Questions and predictions: a minibinder on the fly APOPT family protein CG14806

What is the target? It is the mitochondrial APOPT family protein CG14806 from Calyptratae, a large group of flies, and the sequence shown may be only one domain of it. The binder is a minibinder of 64 residues, built mainly from two helices. The structures here are computer models, and each verdict on binding is computed from those models, not measured at the bench.

The target sequence: MFLMRNGTFRSKNLLRLYSIKEAQKVESYNEKPNPELIKQDYIGPPDKDSNIRPYVRCIPDNETPLAQILRLKRIEVETWNQNFWSKHNKRFYEEKEDFMKLHHQAGSTDISADEMSVFYKHFLDKNRKLHALYNLSCVPVFDD

The starting binder sequence: NEEEEERKKQKKKQFEEMYFMVNAVANRMLKERGADDDNPEEFLIEIAYLIFFFFFFFFFQFLN

Predicted starting complex, target first:
Amino acid sequence: MFLMRNGTFRSKNLLRLYSIKEAQKVESYNEKPNPELIKQDYIGPPDKDSNIRPYVRCIPDNETPLAQILRLKRIEVETWNQNFWSKHNKRFYEEKEDFMKLHHQAGSTDISADEMSVFYKHFLDKNRKLHALYNLSCVPVFDD
Amino acid sequence: NEEEEERKKQKKKQFEEMYFMVNAVANRMLKERGADDDNPEEFLIEIAYLIFFFFFFFFFQFLN
């Protein structure tokens, strides 16, 4: 079985996915540009809460009504996604900090991978339904 | 430039944290599975769930 090589799961395949990039036609920004003044789409740095890079979508000249509907829907979905991960990330780190405080009160200053895996796996297990609903909500958006 | 260096440092830290978490969870899944578990399809589904969530959770910028 691929995932059981050497009796320990290796995360190399996850790192490979992280390094894959499609060619991007979008310029980067450090300070958010005004969407009414730009001639192309821009992408910003990862948001501090969501870890998702926000887009600023330009408004094309002579945009058709259909194109406008699609652009606004894309912005709506992007905003929804930013909000979802902002809230979920905050919950993750708050619960992680609470878990680590309990470990510190037990007199340990270092938390092993095995001890932290209890927290990580529990978090995944209890949020399984939420993650499944998120996946279902995203499918129609990506079927443009 | 100083903001770019800070962003690189934070991104490296997030990557190292993700790497730590993925390995920790995967090893716990192997440990809880035990030697007499012969349902590899269920284990693969659990690993796919792990990969999907933590890549979205920590690397959503990768998709953008």

Where does the binder sit? The site is mostly helical. One stretch of target helix offers Trp85, His88, Asn89, Phe92, Tyr93 and Lys96, and another runs from Ala113 through Tyr120, Lys121, Leu124 and Arg128 to Asn135. A loop with Ile43, Pro46, Asn51, Ile52 and Arg53 borders them. The surface therefore mixes aromatic and greasy patches with charges of both signs. Binder helix 1 carries residues such as Glu17, Met21, Arg28 and Lys31, and helix 2 carries a long run of phenylalanines.

1. What happens when Lys31 to Met is combined with Ile51 to Val? Binder Lys31, on helix 1, forms a salt bridge with target Asp114, while Ile51, on helix 2, has no steady contact with the target. Prediction: binding is weaker than for the parent sequence, here the starting binder, which stays in place. The model settles on no clear arrangement, so there are no new contacts to read. A likely reason is that methionine has no charge to offer Asp114, though the valine swap is not tested separately.

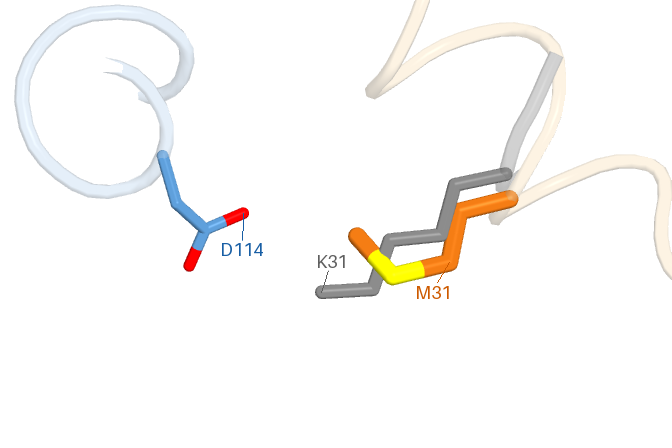
Close-up of Lys31 to Met near target Asp114, with the old side chain in gray, the new one in orange and the target in blue. The close-ups each come from a single predicted structure, whose polar contacts are dashed; the text counts only contacts that most of the models share.

2. Can a phenylalanine in the middle of helix 2 give way to a flexible side chain? This design pairs Phe57 to Met with Asn64 to Gln. Phe57 packs against target Trp85, Asn89 and Phe92, and Asn64, at the chain's end, rests on Arg53. Prediction: the modelled interface improves, and both swaps are carried forward. Met57 keeps Asn89 and Phe92, and its backbone hydrogen-bonds to Asn51. Gln64 reaches Ile43, Ile52 and Arg53, and its side chain hydrogen-bonds to the backbone of Arg53. The longer glutamine probably helps it reach more of the loop, but the two swaps cannot be credited separately.

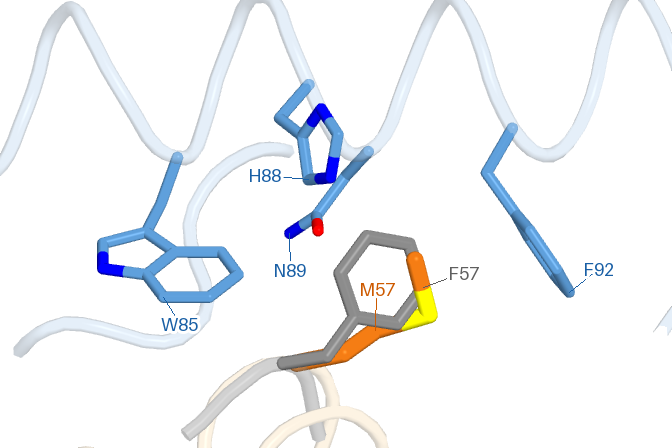
Close-up of Phe57 to Met, with target Trp85, His88, Asn89 and Phe92.

3. Does it matter which positive side chain faces Asp114? Here Lys31 to Arg is the only swap, and the lysine's contact is its salt bridge with that aspartate. Prediction: affinity is essentially unchanged, and the parent sequence stays. Arg31 makes the same salt bridge, while nearby Arg28 loses its packing on target Val118. The likely reading is that either positive charge satisfies Asp114.

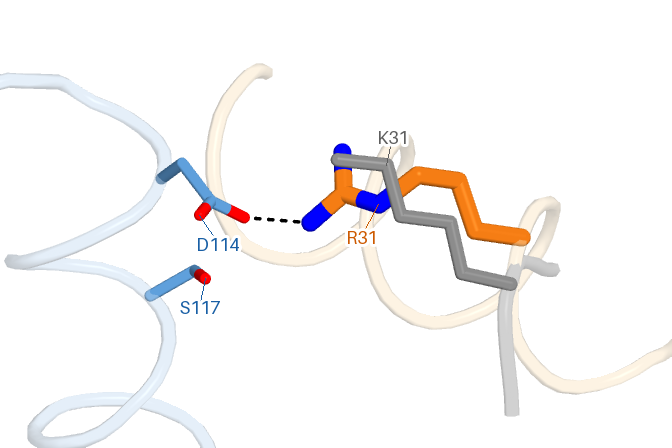
Close-up of Lys31 to Arg, with target Asp114 and Ser117.

4. What if three contact residues change together: Arg28 to Tyr, Tyr49 to Phe and Phe60 to Trp? Arg28 has a salt bridge with Asp114, hydrogen bonds to that residue's backbone and to Ser117, and packing on Ser117, Val118 and Lys121. Tyr49 packs on Leu124, Arg128 and His131, with hydrogen bonds to His131 and the backbone of Leu124. Phe60 packs on Ile52 and Trp85. Prediction: binding is much weaker, and none of the three is kept. Tyr28 touches only Ser117 and Lys121, Phe49 only His131 and Ala132, while Trp60 holds its contacts and adds Asn81. The lost polar and charged contacts at positions 28 and 49 are the likely cause, though their shares cannot be separated.

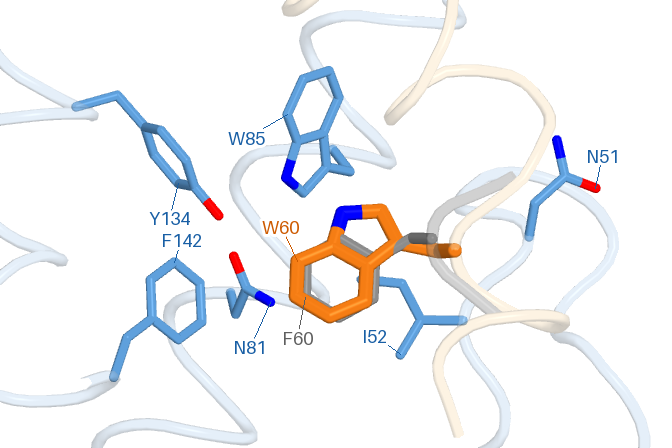
Close-up of Phe60 to Trp, with target Asn51, Ile52, Asn81, Trp85, Tyr134 and Phe142.

5. How does the binder take Lys31 to Leu, Glu46 to Asn and Phe54 to Tyr at once? Lys31 pairs with Asp114, Glu46 makes only slight contact with Arg128, and Phe54 packs on Phe92 and Leu124. Prediction: this is computed to be strongly unfavorable, and the parent sequence stands. The model gives no dependable arrangement, so the new side chains have no contacts to report. Leucine's lack of charge opposite Asp114 may contribute, but three swaps share the result.

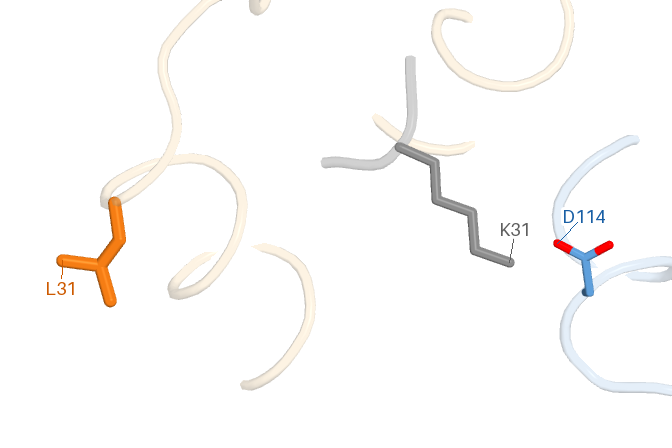
Close-up of Lys31 to Leu laid onto the pose of the earlier design, with target Asp114.

6. What does a reversed charge do at position 31? This design joins Lys31 to Glu with Phe54 to Leu. The lysine has its salt bridge with Asp114, and the phenylalanine packs on Phe92 and Leu124. Prediction: affinity is far lower, and neither swap is retained. Again no reliable pose emerges. Glutamate would set negative against negative at Asp114, a plausible reason, although the part played by Leu54 remains unknown.

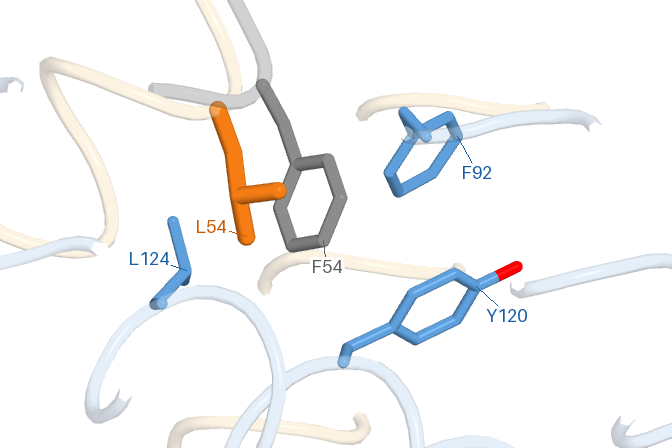
Close-up of Phe54 to Leu, with target Phe92, Tyr120 and Leu124.

7. Is a larger aromatic welcome at position 21? Met21 to Phe is the sole swap, on the face of helix 1 where the methionine packs against Phe92 and Tyr120. Prediction: the modelled interface deteriorates badly, so methionine remains. Phe21 keeps Tyr120 and picks up Leu124 but loses Phe92. Around it, binder Phe53, Phe54 and Phe58 give up contacts with His88, Phe92 and Tyr93 respectively. The likely reason is that a bulky, stiff ring fits this spot less well than a flexible methionine.

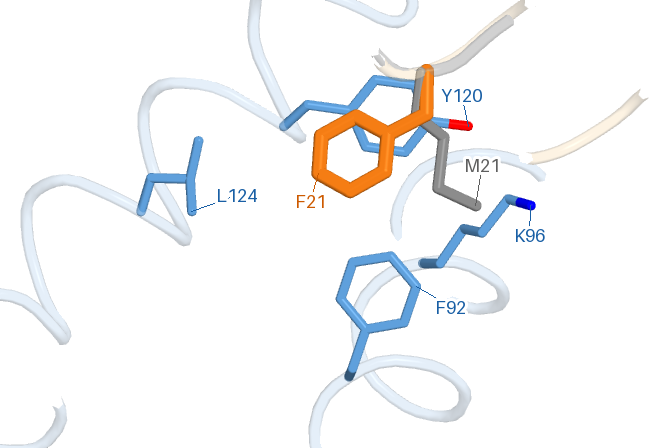
Close-up of Met21 to Phe, with target Phe92, Lys96, Tyr120 and Leu124.

8. How much does the ring at position 52 contribute? The single swap is Phe52 to Ala, on helix 2, where the phenylalanine has only a glancing contact with Asn135. Prediction: there is next to no change, and the parent sequence is kept. Ala52 has no steady contact with the target. Since little was there to lose, a neutral result is unsurprising.

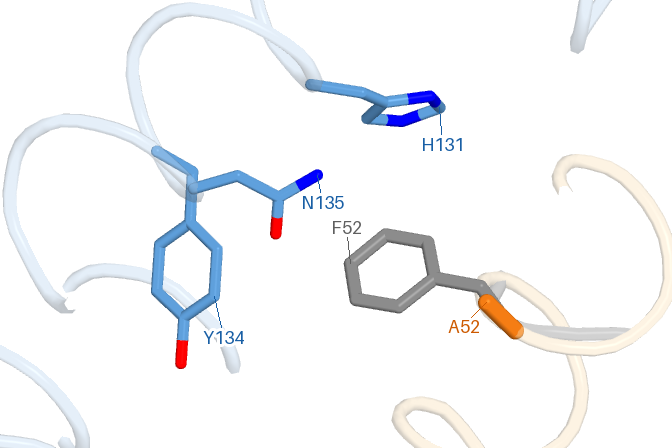
Close-up of Phe52 to Ala, with target His131, Tyr134 and Asn135.

9. Would a polar ring do more at that position? This design makes only Phe52 to His, starting from the same slight touch on Asn135. Prediction: binding comes out about level with the parent sequence, which is not replaced. His52 does hydrogen-bond to Asn135, and nearby Phe56 now packs on Tyr134. The contacts do not explain why these additions bring no predicted gain.

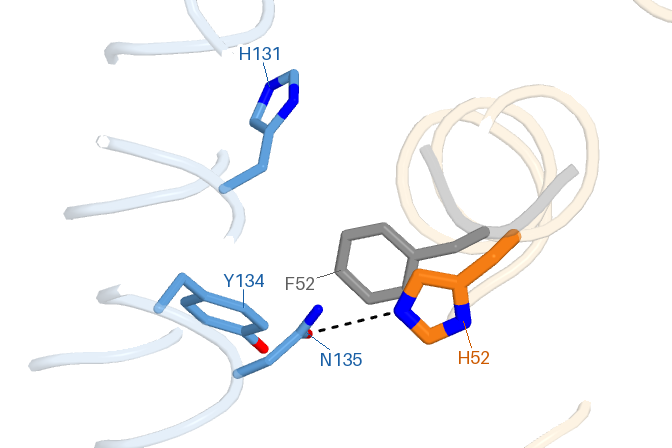
Close-up of Phe52 to His, with target His131, Tyr134 and Asn135.

10. Can a residue as small as alanine matter? Ala24 to Gly is the lone swap. Ala24, on helix 1, packs on Ala113, Ser117 and Tyr120. Prediction: binding is much weaker, and alanine stays. Gly24 retains only a faint contact with Ser117, and the hydrogen bond between binder Gln14 and target Asn51 also disappears. Glycine has no side chain to fill the space, and that is probably part of the loss.

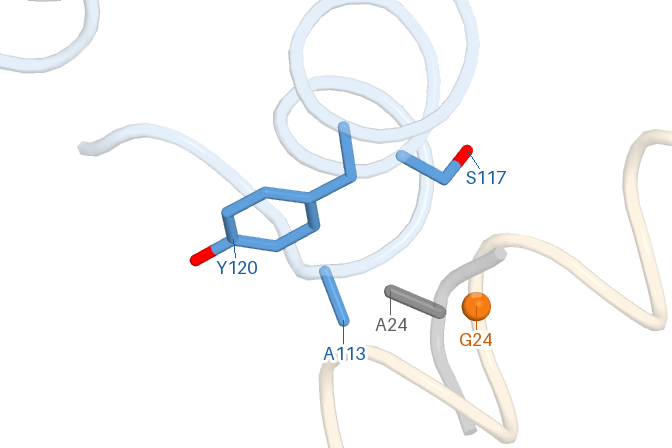
Close-up of Ala24 to Gly, with target Ala113, Ser117 and Tyr120.

11. Can a greasy side chain stand in for Arg28? Here Arg28 to Leu is made by itself. The arginine joins a salt bridge with Asp114 to hydrogen bonds with that residue's backbone and Ser117, and packs on Ser117, Val118 and Lys121. Prediction: affinity is far lower, and the parent sequence keeps its arginine. Leu28 still packs on Ser117 and Lys121, but the salt bridge and hydrogen bonds are gone. Losing the charge beside Asp114 is the likely reason.

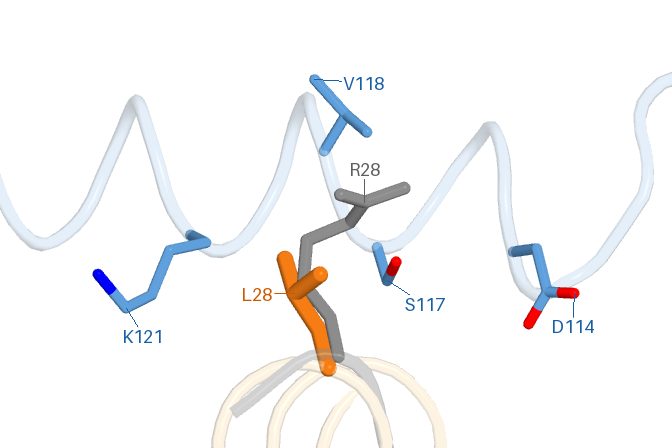
Close-up of Arg28 to Leu, with target Asp114, Ser117, Val118 and Lys121.

12. What follows from Glu17 to Leu, Val25 to Ile and Gln64 to Arg together? Glu17 has a salt bridge with Lys96 and a hydrogen bond to Tyr93. Val25 packs on Tyr120. Gln64 packs on Ile43, Ile52 and Arg53 and hydrogen-bonds to the backbone of Arg53. Prediction: this is computed to be very unfavorable, and all three swaps are dropped. The model shows no trustworthy arrangement. Leucine cannot pair with Lys96, which may matter, but the design does not isolate any one swap.

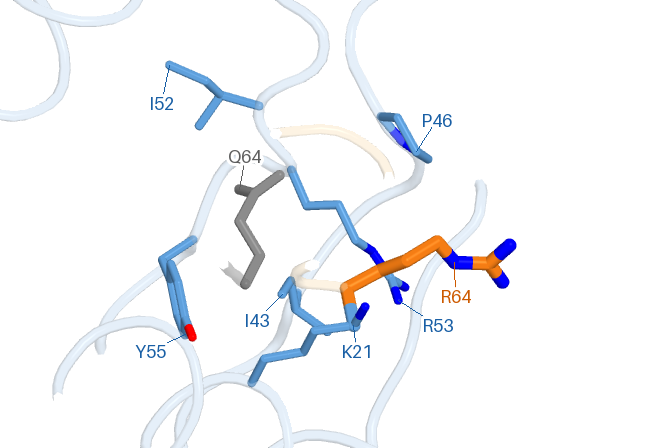
Close-up of Gln64 to Arg, with target Lys21, Ile43, Pro46, Ile52, Arg53 and Tyr55.

13. What if a well-connected phenylalanine shrinks? Phe53 to Ile is the only swap. The ring, on helix 2, packs on Trp85, His88, Phe123, Leu124 and His131. Prediction: binding is stronger, and Ile53 joins the parent sequence. Isoleucine keeps only Leu124 and His131. Elsewhere, Phe56 gains Tyr134, Phe60 gains Asn81, and the backbone of Met57 hydrogen-bonds to Asn89. The direct contacts shrink, so they do not explain the improvement; the gains nearby may contribute.

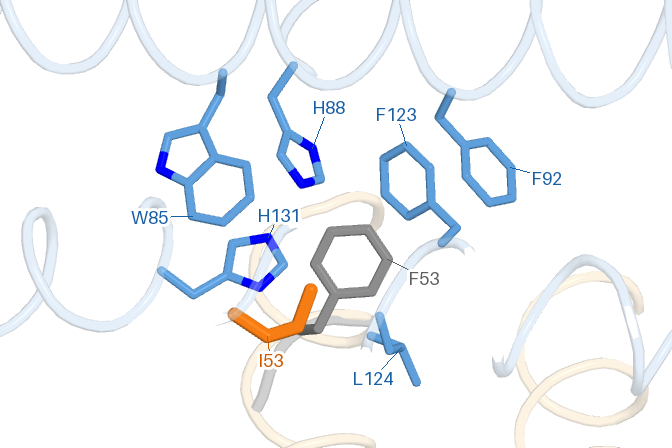
Close-up of Phe53 to Ile, with target Trp85, His88, Phe92, Phe123, Leu124 and His131.

14. Can tyrosine replace an acid near Arg128? This design combines Glu46 to Tyr with Phe62 to Val. Glu46 has a salt bridge with Arg128, whereas Phe62 has no steady contact. Prediction: the modelled interface deteriorates, and the parent sequence holds. Tyr46 packs on Lys121 and Asp125 and hydrogen-bonds to Asp125, while Val62 still touches nothing steadily. The whole pose shifts, and Met21 loses Phe92. The missing salt bridge is a possible reason, but the shift and the second swap blur it.

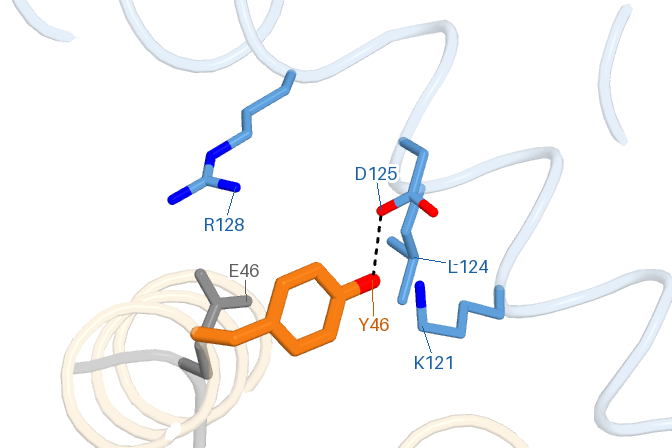
Close-up of Glu46 to Tyr, with target Lys121, Leu124, Asp125 and Arg128.

15. How do Lys31 to Tyr, Phe52 to Asp and Phe58 to Ile fare as a set? Lys31 has its salt bridge with Asp114, Phe52 packs on Met1 and Asn135, and Phe58 packs on Tyr93. Prediction: affinity is far lower, and none of the set is adopted. No firm pose is found, so no new contacts can be described. Tyrosine lacks the positive charge that faces Asp114, one likely factor among three changes.

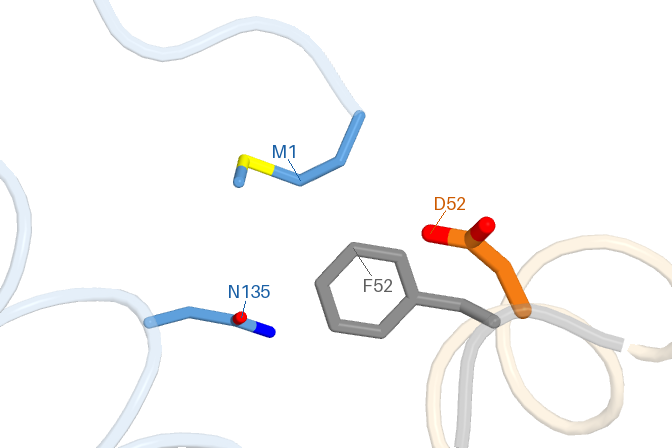
Close-up of Phe52 to Asp laid onto the pose of the earlier design, with target Met1 and Asn135.

16. Does a hydroxyl help at position 20? Phe20 to Tyr comes with Gln10 to Arg and Leu50 to Ala. Phe20, on helix 1, packs on Ala113, Met116 and Tyr120. Gln10 has no steady contact, and Leu50 only grazes Leu124. Prediction: binding is stronger, and all three swaps pass into the parent sequence. Tyr20 keeps Ala113 and Tyr120, loses Met116, and hydrogen-bonds to the backbone of Ala113. Arg10 lightly touches Lys48 and Asn51, and Ala50 still grazes Leu124. Tyrosine's added polar group is a plausible source of the gain, but the swaps are not separated.

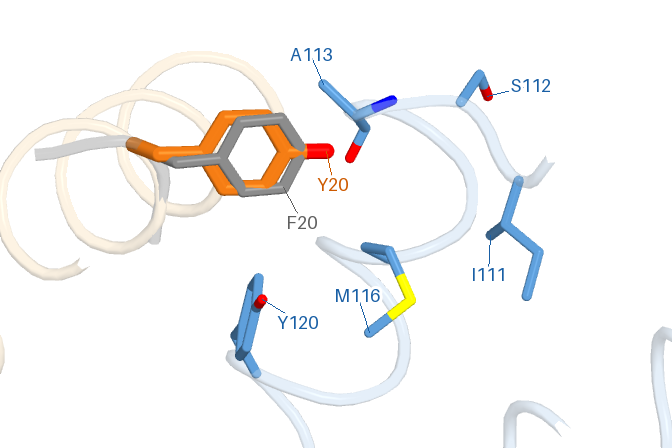
Close-up of Phe20 to Tyr, with target Ile111, Ser112, Ala113, Met116 and Tyr120.

17. Is a negative charge useful beside Arg53? Gln64 to Asp is the single swap. Gln64 packs on Ile43 and Arg53 and hydrogen-bonds to the backbone of Arg53. Prediction: binding is weaker, and glutamine stays. Asp64 does form a salt bridge with Arg53, but its packing is gone, and Phe56, Phe60 and Gln61 lose contacts with Tyr134, Asn81 and Arg53 respectively. The new charge pair probably does not make up for these losses.

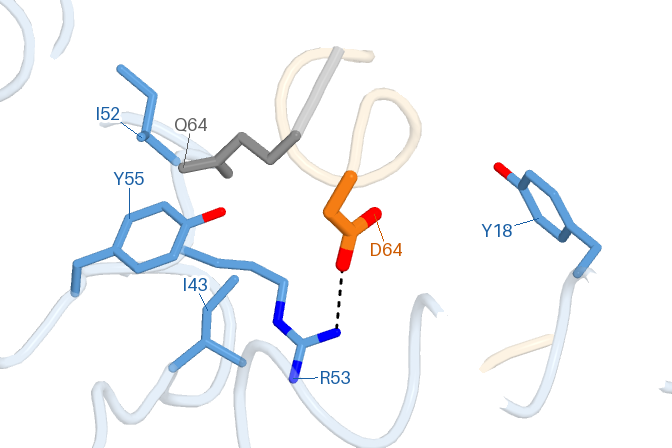
Close-up of Gln64 to Asp, with target Tyr18, Ile43, Ile52, Arg53 and Tyr55.

18. Can a polar side chain take over from Phe56? The only swap is Phe56 to Gln, on helix 2, where the ring packs on Leu14, Trp85 and Tyr134. Prediction: the modelled interface improves, and Gln56 is carried into the parent sequence. It still packs on Trp85 and now hydrogen-bonds to Asn135, while Met57 adds contact with Tyr93. Glutamine's ability to pair with a polar neighbor is the likely advantage.

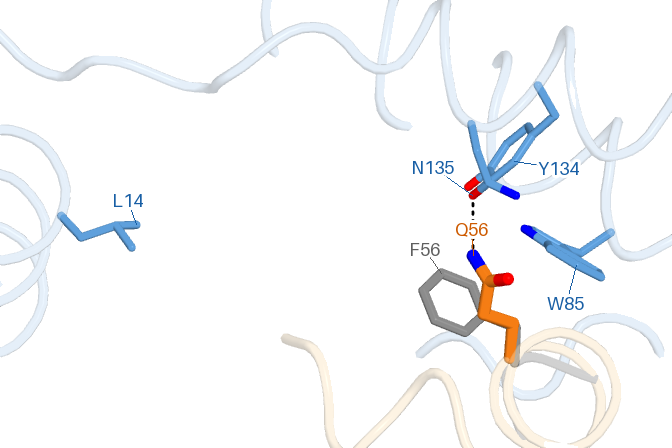
Close-up of Phe56 to Gln, with target Leu14, Trp85, Tyr134 and Asn135.

Which design is the overall best? It is this last one, predicted to bind far more strongly than the starting binder. It carries Gln10 to Arg, Phe20 to Tyr, Leu50 to Ala, Phe53 to Ile, Phe56 to Gln, Phe57 to Met and Asn64 to Gln.

The final binder sequence: NEEEEERKKRKKKQFEEMYYMVNAVANRMLKERGADDDNPEEFLIEIAYAIFIFFQMFFFQFLQ

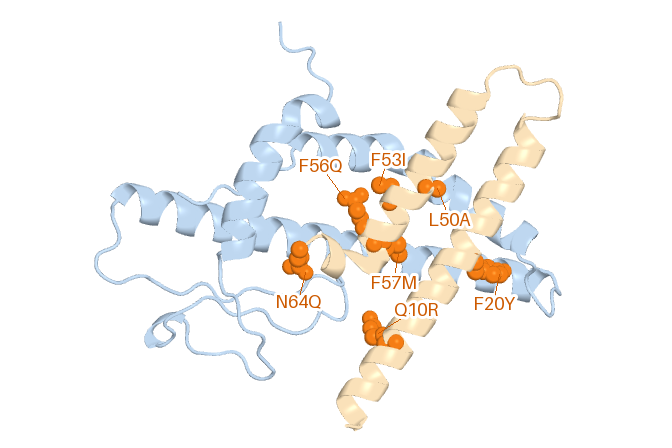
The whole final complex, with the target in pale blue, the binder in pale orange and the side chains that differ from the start as orange spheres.

What does this target want from a binder? The predictions favor positive charge on helix 1 facing Asp114. Arg28 has the clearest support, since leucine alone costs a great deal there. At position 31 lysine and arginine look interchangeable; every uncharged or negative replacement does worse, though always alongside other swaps. Close by, the predictions favor a small alanine at position 24, not glycine, and a flexible methionine at position 21, not phenylalanine. Tyrosine at position 20 looks promising, but its effect is not isolated.

On helix 2, more aromatic bulk is not automatically better. Isoleucine at position 53 and glutamine at position 56 are each favored over phenylalanine on their own, and methionine at position 57 appears in an improved pair. Position 52 tolerates alanine or histidine, while aspartate is seen only in a poor combination. Tyr49, with its hydrogen bonds, seems worth keeping, as do the acids Glu17 near Lys96 and Glu46 near Arg128, though none of these is tested alone. At the chain's end, glutamine at position 64 is favored over aspartate.

What is best avoided? Chiefly, removing the charge that meets Asp114, hollowing out the close contact at position 24, and giving up packing at position 64 for a single salt bridge. Whether any of these designs truly binds remains unknown.